# Recognition of a DUF1934 protein by a nanobody

A site built from β-strands poses a mixed chemical problem. Its exposed backbone offers hydrogen bonds that demand precise geometry, while its side chains place oily surface next to charges that are costly to strip of water. The DUF1934 domain-containing protein of Fructilactobacillus fructivorans presented such a site to a 125-residue nanobody.

Target sequence: MGKDSIRLTRAGDNHLELHFKPNETIEDLYRTPYGNLKIGAHTTSIKQSKDAQTGLEIIEINYELYTNGQKVGDYRVKLQFKC

Starting nanobody: DVQLVESGGGLVQPGGSLRLSCAASGRTSSTYVTGWFRQAPGKEREFVVAIGSGALEIDAVSLEGRFTISRDNAKNTVYLQINSLRPEDTAVYYCASGGGGLLVPLVHPLLYRYWGQGTLVTVSS

Predicted complex (target, then binder):
């Protein structure tokens, strides 16, 4: 069973907030010096595991990325941390 | 301003491995995201892998985990380890840097401020 959502945000002048929710596409608008970029993320899975040898917790998020409505590709975000 | 210099490219055989380096100088920051892109002849620049602050990484699923990124902050250097090389991996590899915090959309080249000159990797038998 996957997680309800995971939020990734940026601090600074160019703010963009993306939420990862299983089987949902979430869109946001990102302002750049070259114009606005509509960014969408469709989350296909969120997995959490633990490396038994190191004790690190691992969260992996698989998603499809879209810019201005066009699919860019399939990507994986990996977060590792120790409890 | 940040200057990025890639090195380590060369000719390798299919199935081989290669490690690329991206040395940064100038006004660097530990909060900058560093990514690797590649451009094959006649193709658009393609995202490979990126590393952000802490232990956060993004990679392209189509590359099947063959590309691993790491960072040595003492040397201001980011590495790209390429394993199980295939002929379709032939490309100029670029490192890019800039921005902070926001990793997910940083697969798009427009979101990187600084770029290196590139290093050529050729995979052929």
């Amino acid at each position: 069973m996957g997680k309800d959502s995971i939020r990734l945000t940026r601090a600074g002048d160019n703010h963009l907030e993306l939420h990862f929710k299983p089987n949902e596409t979430i869109e946001d608008l990102y302002r750049t010096p070259y114009g606005n970029l509509k960014i969408g993320a469709h989350t296909t899975s969120i997995k959490q595991s633990k490396d038994a040898q190191t004790g690190l917790e691992i969260i992996e998020i698989n998603y499809e990325l879209y810019t201005n409505g066009q699919k860019v590709g399939d990507y994986r975000v990996k977060l590792q941390f120790k409890c | 301003d940040v200057q990025l210099v890639e090195s380590g490219g060369g000719l390798v055989q299919p199935g081989g491995s290669l490690r690329l380096s991206c040395a940064a100088s100038g006004r660097t920051s530990s909060t900058y995201v560093t990514g690797w892109f590649r451009q094959a002849p006649g193709k658009e620049r393609e995202f490979v892998v990126a590393i952000g602050s802490g232990a956060l990484e993004i990679d392209a699923v189509s590359l099947e985990g063959r590309f691993t990124i790491s960072r040595d902050n003492a040397k201001n250097t980011v590495y790209l380890q390429i394993n199980s090389l295939r002929p379709e991996d032939t490309a100029v590899y670029y490192c890019a840097s800039g921005g902070g915090g926001l990793l997910v959309p940083l697969v798009h080249p427009l979101l990187y401020r600084y770029w290196g000159q590139g290093t050529l990797v050729t995979v052929s038998s």

All structures and binding effects here were model predictions, and experiments might show otherwise. Residues are numbered sequentially along each chain, not by an antibody scheme.

At the start, binder E57, D59 and V61, in and just after CDR2, paired their backbones with target K78, R76 and D74. The binder's CDR3 loop covered a largely hydrophobic surface that included target L16, L18, Y30, L37 and L65. A script made each variant by applying swaps to the incumbent, the best design so far, against which it was then judged.

## D59P and L111E

With D59P in CDR2 and L111E in CDR3, the nanobody was predicted to bind far worse. Binder D59 had held target R76 by a backbone hydrogen bond and a salt bridge, and binder L111 had rested against target T32 and L37. The variant could not be placed reliably. Proline lacks an amide hydrogen and may have disrupted strand pairing, though its effect was inseparable from that of the glutamate.

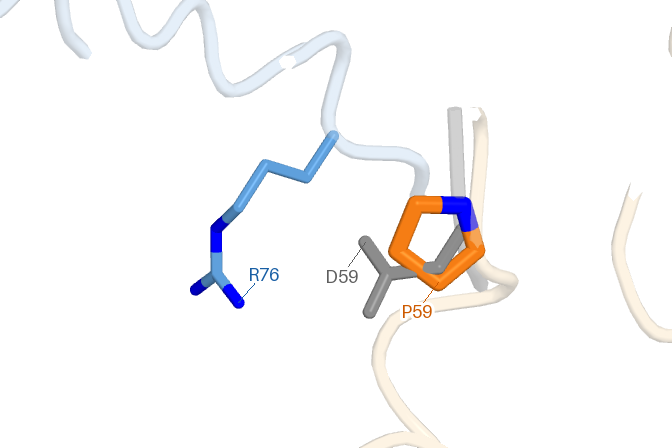
D59P beside target R76, with the old side chain gray, the new one orange and the target blue. Dashes in these pictures mark polar contacts in a single prediction; the text goes by what most predictions agree on, which may be fewer bonds.

## G100S and L102V

The CDR3 swaps G100S and L102V left predicted affinity about the same. Binder G100's backbone hydrogen bond to target R10 disappeared, and the shorter valine only grazed that arginine, where leucine had reached target L16 and Y30. These contacts were either dispensable or offset by a new one between binder P105 and target L65.

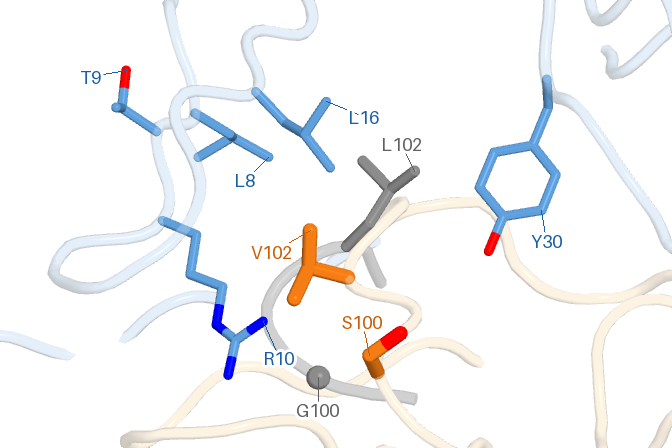
L102V and G100S with target R10, L16 and Y30.

## I58D, D59R and G100R

Combining I58D and D59R in CDR2 with G100R in CDR3 made binding neither more nor less likely, by the model. Binder D58 hydrogen-bonded to target Y63, which isoleucine had only brushed, while binder R100 lost the bond to target R10. Binder R59 gave up the salt bridge to target R76 but kept the backbone bond, suggesting that pairing mattered more there than charge.

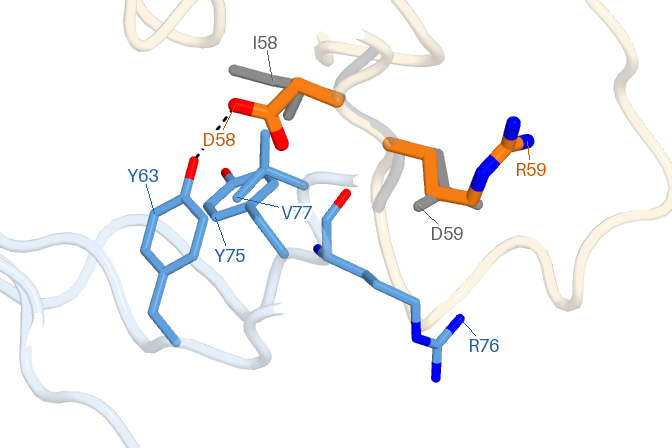
I58D and D59R with target Y63, Y75, R76 and V77.

## E57T, V104P and L111D

E57T in CDR2, with V104P and L111D in CDR3, was predicted to strengthen binding, and this variant became the incumbent. Binder T57 retained the backbone bond to target K78. The pose shifted, and neither new CDR3 residue had a stable partner, although binder V104 had engaged target L18, F20 and Y63, and binder L111 had met target T32 and L37. The contacts did not explain the gain.

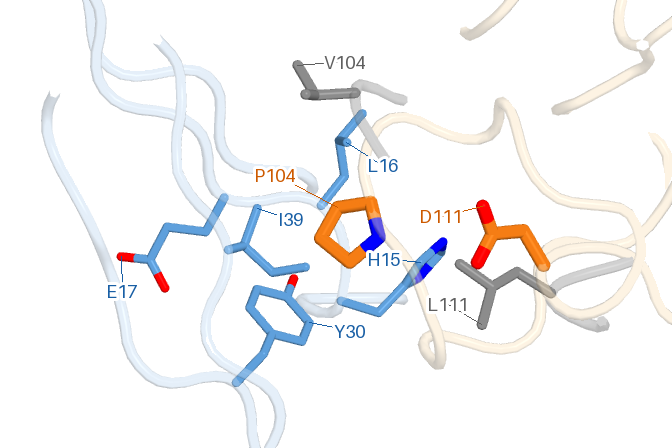
V104P and L111D near target L16, Y30 and I39, with the old binder laid onto the new pose.

## G98V and L103V

Predicted binding held steady after G98V and L103V in CDR3. Binder position 98 stayed clear of the target. Binder V103 leaned on target R10, where leucine had lacked a lasting contact, and binder P104 met target L8. The added contact brought no evident benefit, and neither swap was kept.

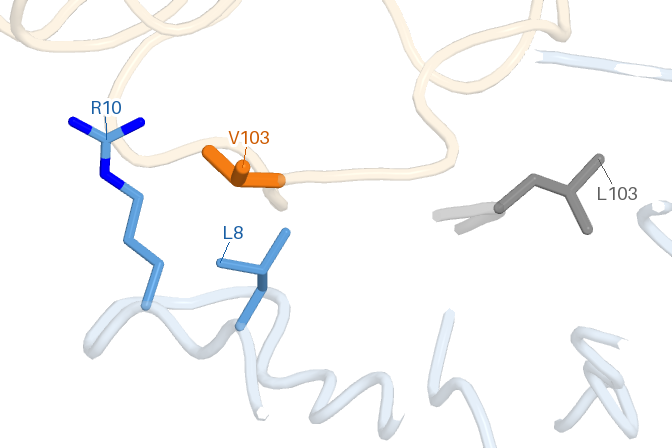
L103V near target L8 and R10, with the old binder superposed on the new pose.

## L103V and V107P

Pairing L103V with V107P, also in CDR3, produced no clear change in predicted affinity. Binder V103 now lay against target T9, R10 and L18. Binder P107 kept valine's contact with target Y75 and added target L65, both plausible partners for a nonpolar ring. Despite the wider contact, the incumbent stayed.

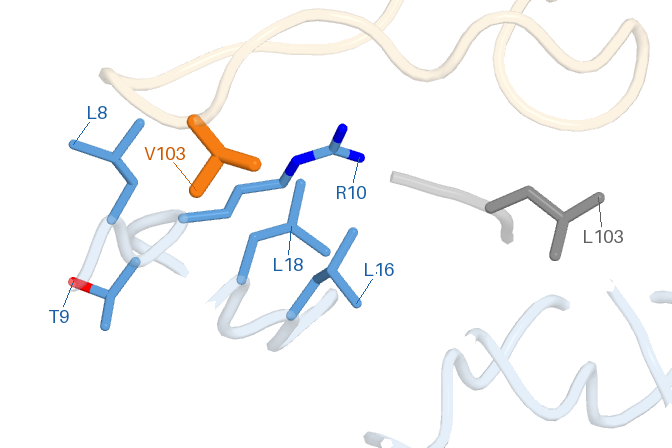
L103V with target T9, R10 and L18, the old binder overlaid on the new pose.

## G54Q and D59W

The CDR2 swaps G54Q and D59W decreased predicted affinity. Binder position 54 skimmed target Q80 before and after. Binder W59 kept the backbone bond and spread across target R76 and K78, while the pose shifted and binder E64 took over the salt bridge. Since D59R had been tolerated, the bulky indole or the loss of a flexible glycine seemed a likelier cause than the missing charge.

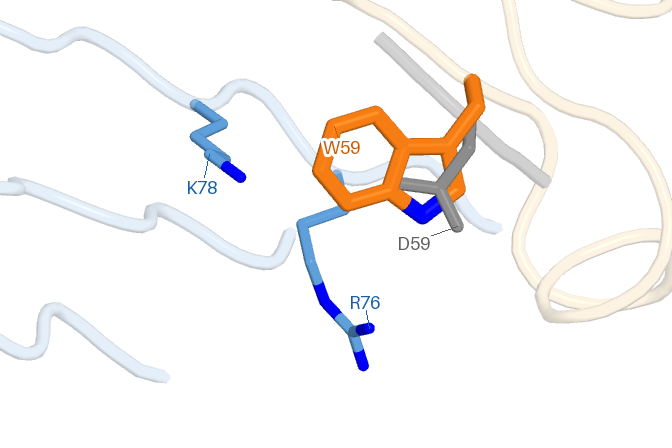
D59W with target R76 and K78.

## I58Y, D59V and G100R

A variant carrying I58Y and D59V in CDR2 and G100R in CDR3 was far less likely to bind, by the model. Binder I58 and D59 had engaged target V77 and R76, whereas binder G100 had no regular partner. No dependable pose emerged to show what replaced those contacts. G100R had been tolerated earlier, so suspicion fell on the adjacent swaps in the pairing strand.

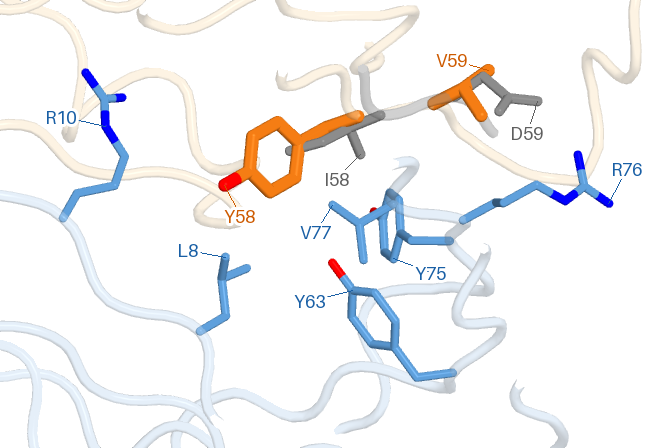
D59V and I58Y with target Y63, Y75, R76 and V77.

## I58V and H108L

Predicted affinity increased with I58V in CDR2 and H108L in CDR3, and both were carried forward. Binder V58 sat against target V77 as isoleucine had. Binder L108 reached target T67 and V72, where histidine had made no persistent contact, and binder P104 and L110 gained target L8 and Y30, respectively. Leucine's fit to a largely nonpolar patch was a plausible cause, though it was never tested alone.

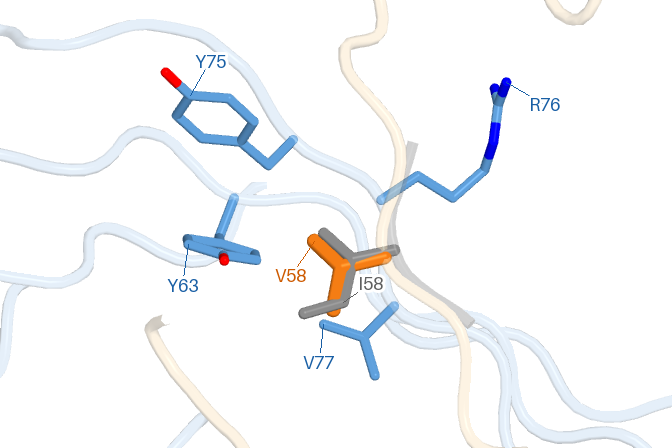
I58V with target Y63, Y75, R76 and V77.

## D59Y and G100R

With D59Y in CDR2 and G100R in CDR3, the nanobody was predicted to bind about as well as the incumbent. Binder Y59 preserved the backbone bond to target R76 and traded the salt bridge for contact with target K78. Binder R100 lost glycine's faint contact with target A11. Again, the salt bridge appeared replaceable.

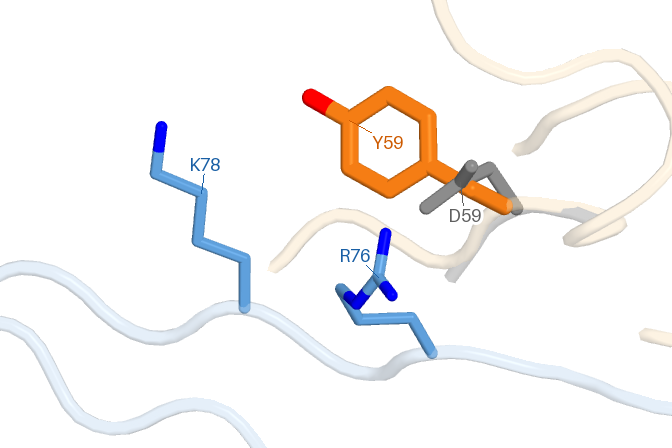
D59Y with target R76 and K78.

## V58I and L110F

The CDR2 reversion V58I, together with L110F in CDR3, left predicted binding essentially unchanged. Either branched side chain at binder position 58 reached target V77. The larger binder F110 extended from target Y30 to T32 and L37, but binder P105 lost target L65, perhaps cancelling any gain.

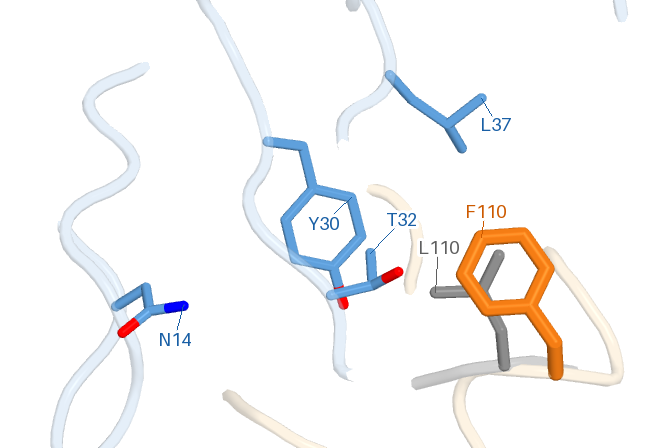
L110F with target Y30, T32 and L37.

## V33S and V107P

The variant with V33S in CDR1 and V107P in CDR3 was predicted to bind better and became the incumbent. Binder position 33 had no sustained target contact in either form, while binder P107 again added target L65 to Y75. Along the loop, the backbones of binder L103 and P104 gained hydrogen bonds to target R10, and binder L106 replaced P105 against target L16.

V107P had been neutral in an earlier combination. Any benefit from stiffening the loop may therefore have depended on binder S33 or L108, or the serine may have acted indirectly by itself.

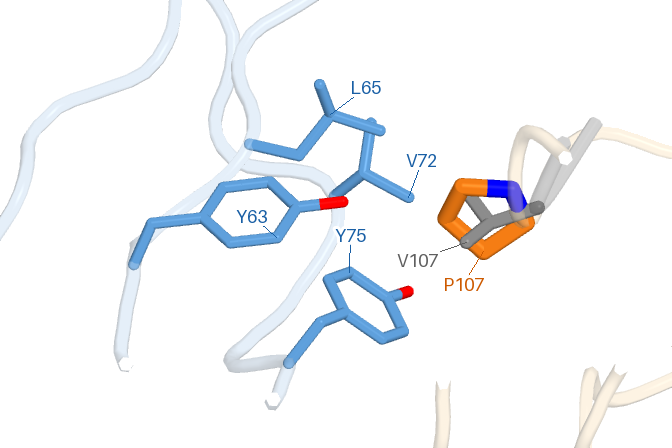
V107P with target Y63, L65, V72 and Y75.

## V58A and L110E

V58A in CDR2 and L110E in CDR3 were together predicted to weaken binding. Alanine scarcely reached target V77, which valine had covered, and glutamate lost leucine's light contact with target Y30 and L37. Binder L103's backbone bond to target R10 also went. Thinner packing and a charge near nonpolar surface were both reasonable explanations.

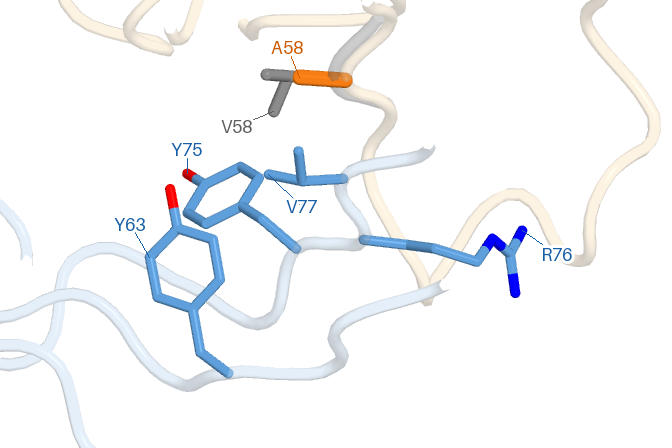
V58A with target Y63, Y75, R76 and V77.

## P104V and P105Y

Replacing adjacent CDR3 prolines through P104V and P105Y made little difference to predicted affinity. Binder V104 retained target L8 and the hydrogen bond to target R10, but not target L18, which binder L106 picked up. Binder Y105 pressed against target R10 more closely than proline had. Binder L103's backbone bond was lost, evidently at no net cost.

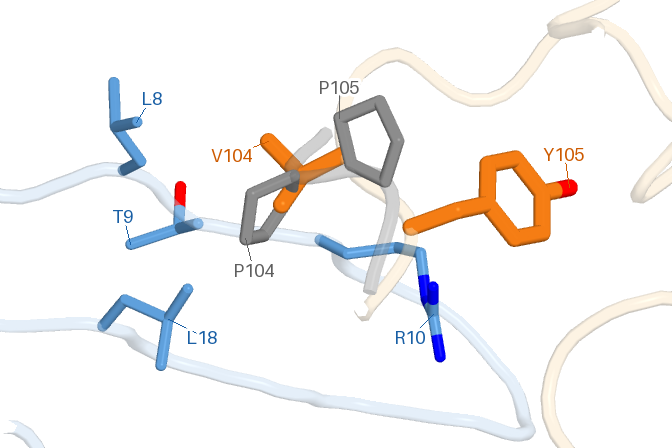
P104V and P105Y with target L8, T9, R10 and L18.

## V58G and D111T

The model made binding less likely after V58G in CDR2 and D111T in CDR3. Glycine left no side chain to cover target V77. Binder D111, partnerless when introduced, had by now acquired a salt bridge to target R10 and a hydrogen bond to target Y30. Threonine still touched the tyrosine but made neither bond, and binder P104 lost its bond to the arginine. Either swap could have been responsible.

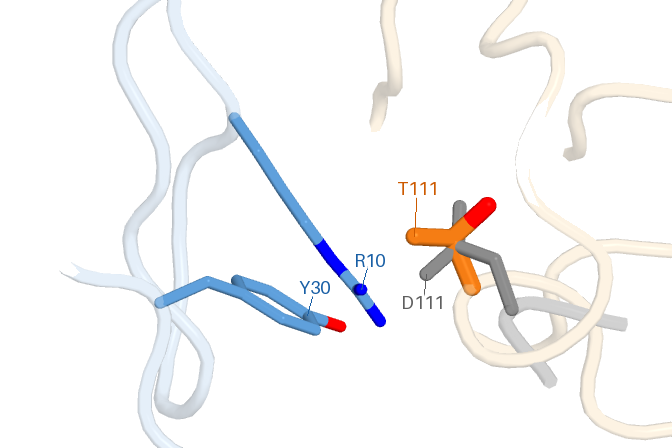
D111T with target R10 and Y30.

## L110P and D111V

Predicted affinity decreased with the CDR3 swaps L110P and D111V. Binder P110 lost leucine's glancing contacts, and binder V111 lay against target Y30 without aspartate's polar bonds. The backbone bonds from binder L103 and P104 to target R10 vanished too. This fitted a role for aspartate in positioning the arginine, although proline might also have distorted the loop.

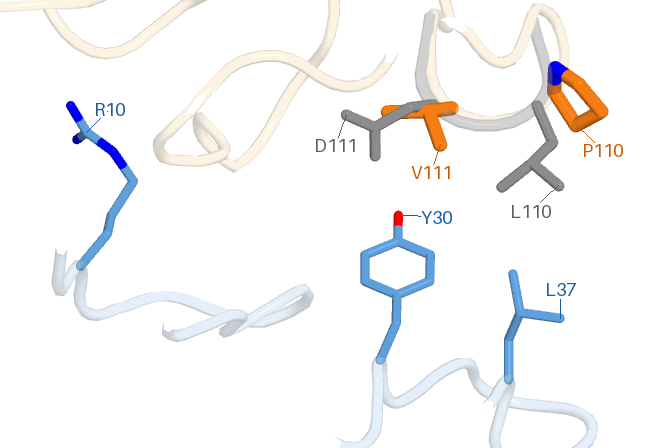
D111V and L110P with target R10, Y30 and L37.

## A55R, P104K and L106D

With A55R in CDR2 and P104K and L106D in CDR3, the nanobody was predicted to bind worse. Binder R55 reached target L56 and Q80, where alanine had only grazed target K78. Binder K104 still met target L8 but lacked proline's backbone bond to target R10. Binder D106 kept none of leucine's contacts with target R10, L16 and Y30. Replacing that hydrophobic cover with a carboxylate was a likely cost, which a new salt bridge from binder R113 to target D13 did not repay.

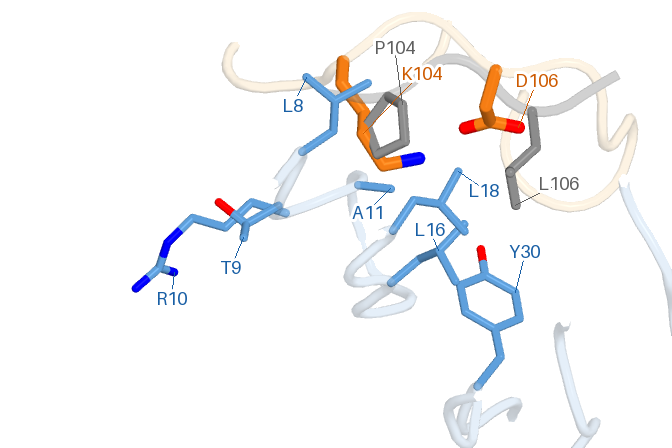
P104K and L106D with target L8, R10, L16, L18 and Y30.

## G101I and L103M

G101I and L103M in CDR3 left the modelled likelihood of binding much the same. Binder I101 lost glycine's slight contact with target R10 and A11. Binder M103 merely brushed target T9 and R10, without leucine's backbone bond, and binder V58 slipped from target V77. Neither lost interaction seemed decisive, and the incumbent remained.

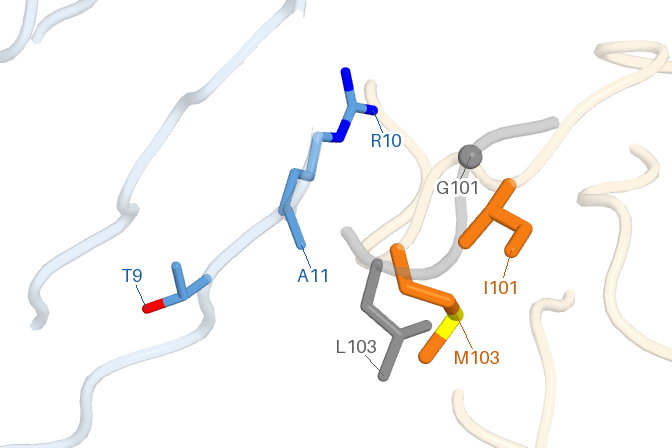
L103M and G101I with target T9, R10 and A11.

## The resulting design

The best design overall was the variant that introduced V33S and V107P, having inherited E57T, I58V, V104P, H108L and L111D. It was predicted to bind far better than the starting nanobody, with moderate confidence in the modelled interface.

Final nanobody: DVQLVESGGGLVQPGGSLRLSCAASGRTSSTYSTGWFRQAPGKEREFVVAIGSGALTVDAVSLEGRFTISRDNAKNTVYLQINSLRPEDTAVYYCASGGGGLLPPLPLPLDYRYWGQGTLVTVSS

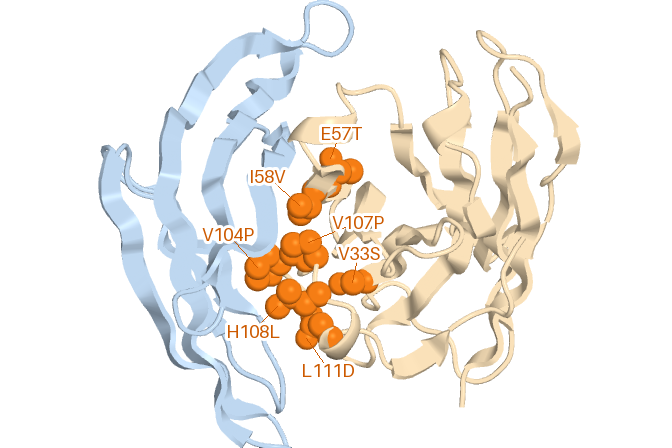
The final complex, with the target pale blue, the binder pale orange and side chains that differ from the start as orange spheres.

## What the target wanted from a binder

The predictions favored backbone pairing of binder positions 57, 59 and 61 with target K78, R76 and D74. Alongside it, binder F47, L56, V58 and A60 covered target Y75, V77 and L79. Valine or isoleucine suited binder position 58, and aspartate was tolerated when it found a hydrogen bond. Binder position 59 accepted arginine or tyrosine as well as aspartate.

In CDR3, the predictions favored nonpolar residues: proline or valine at 104 against target L8, leucine at 106 against target L16 and Y30, proline at 107 against target L65 and Y75, and leucine at 108 against target T67 and V72. The polar complement was binder D111, whose carboxylate engaged target R10 and Y30 in the final pose.

The binder changes to avoid, by the model, were alanine, glycine or tyrosine at 58; proline, valine or tryptophan at 59; lysine at 104; aspartate at 106; glutamate or proline at 110; and loss of the established aspartate at 111. Each came with other swaps, so individual blame remained an inference. Added contact often left predicted affinity unchanged, and the favored design combined a paired strand with a hydrophobic loop that also satisfied the nearby arginine.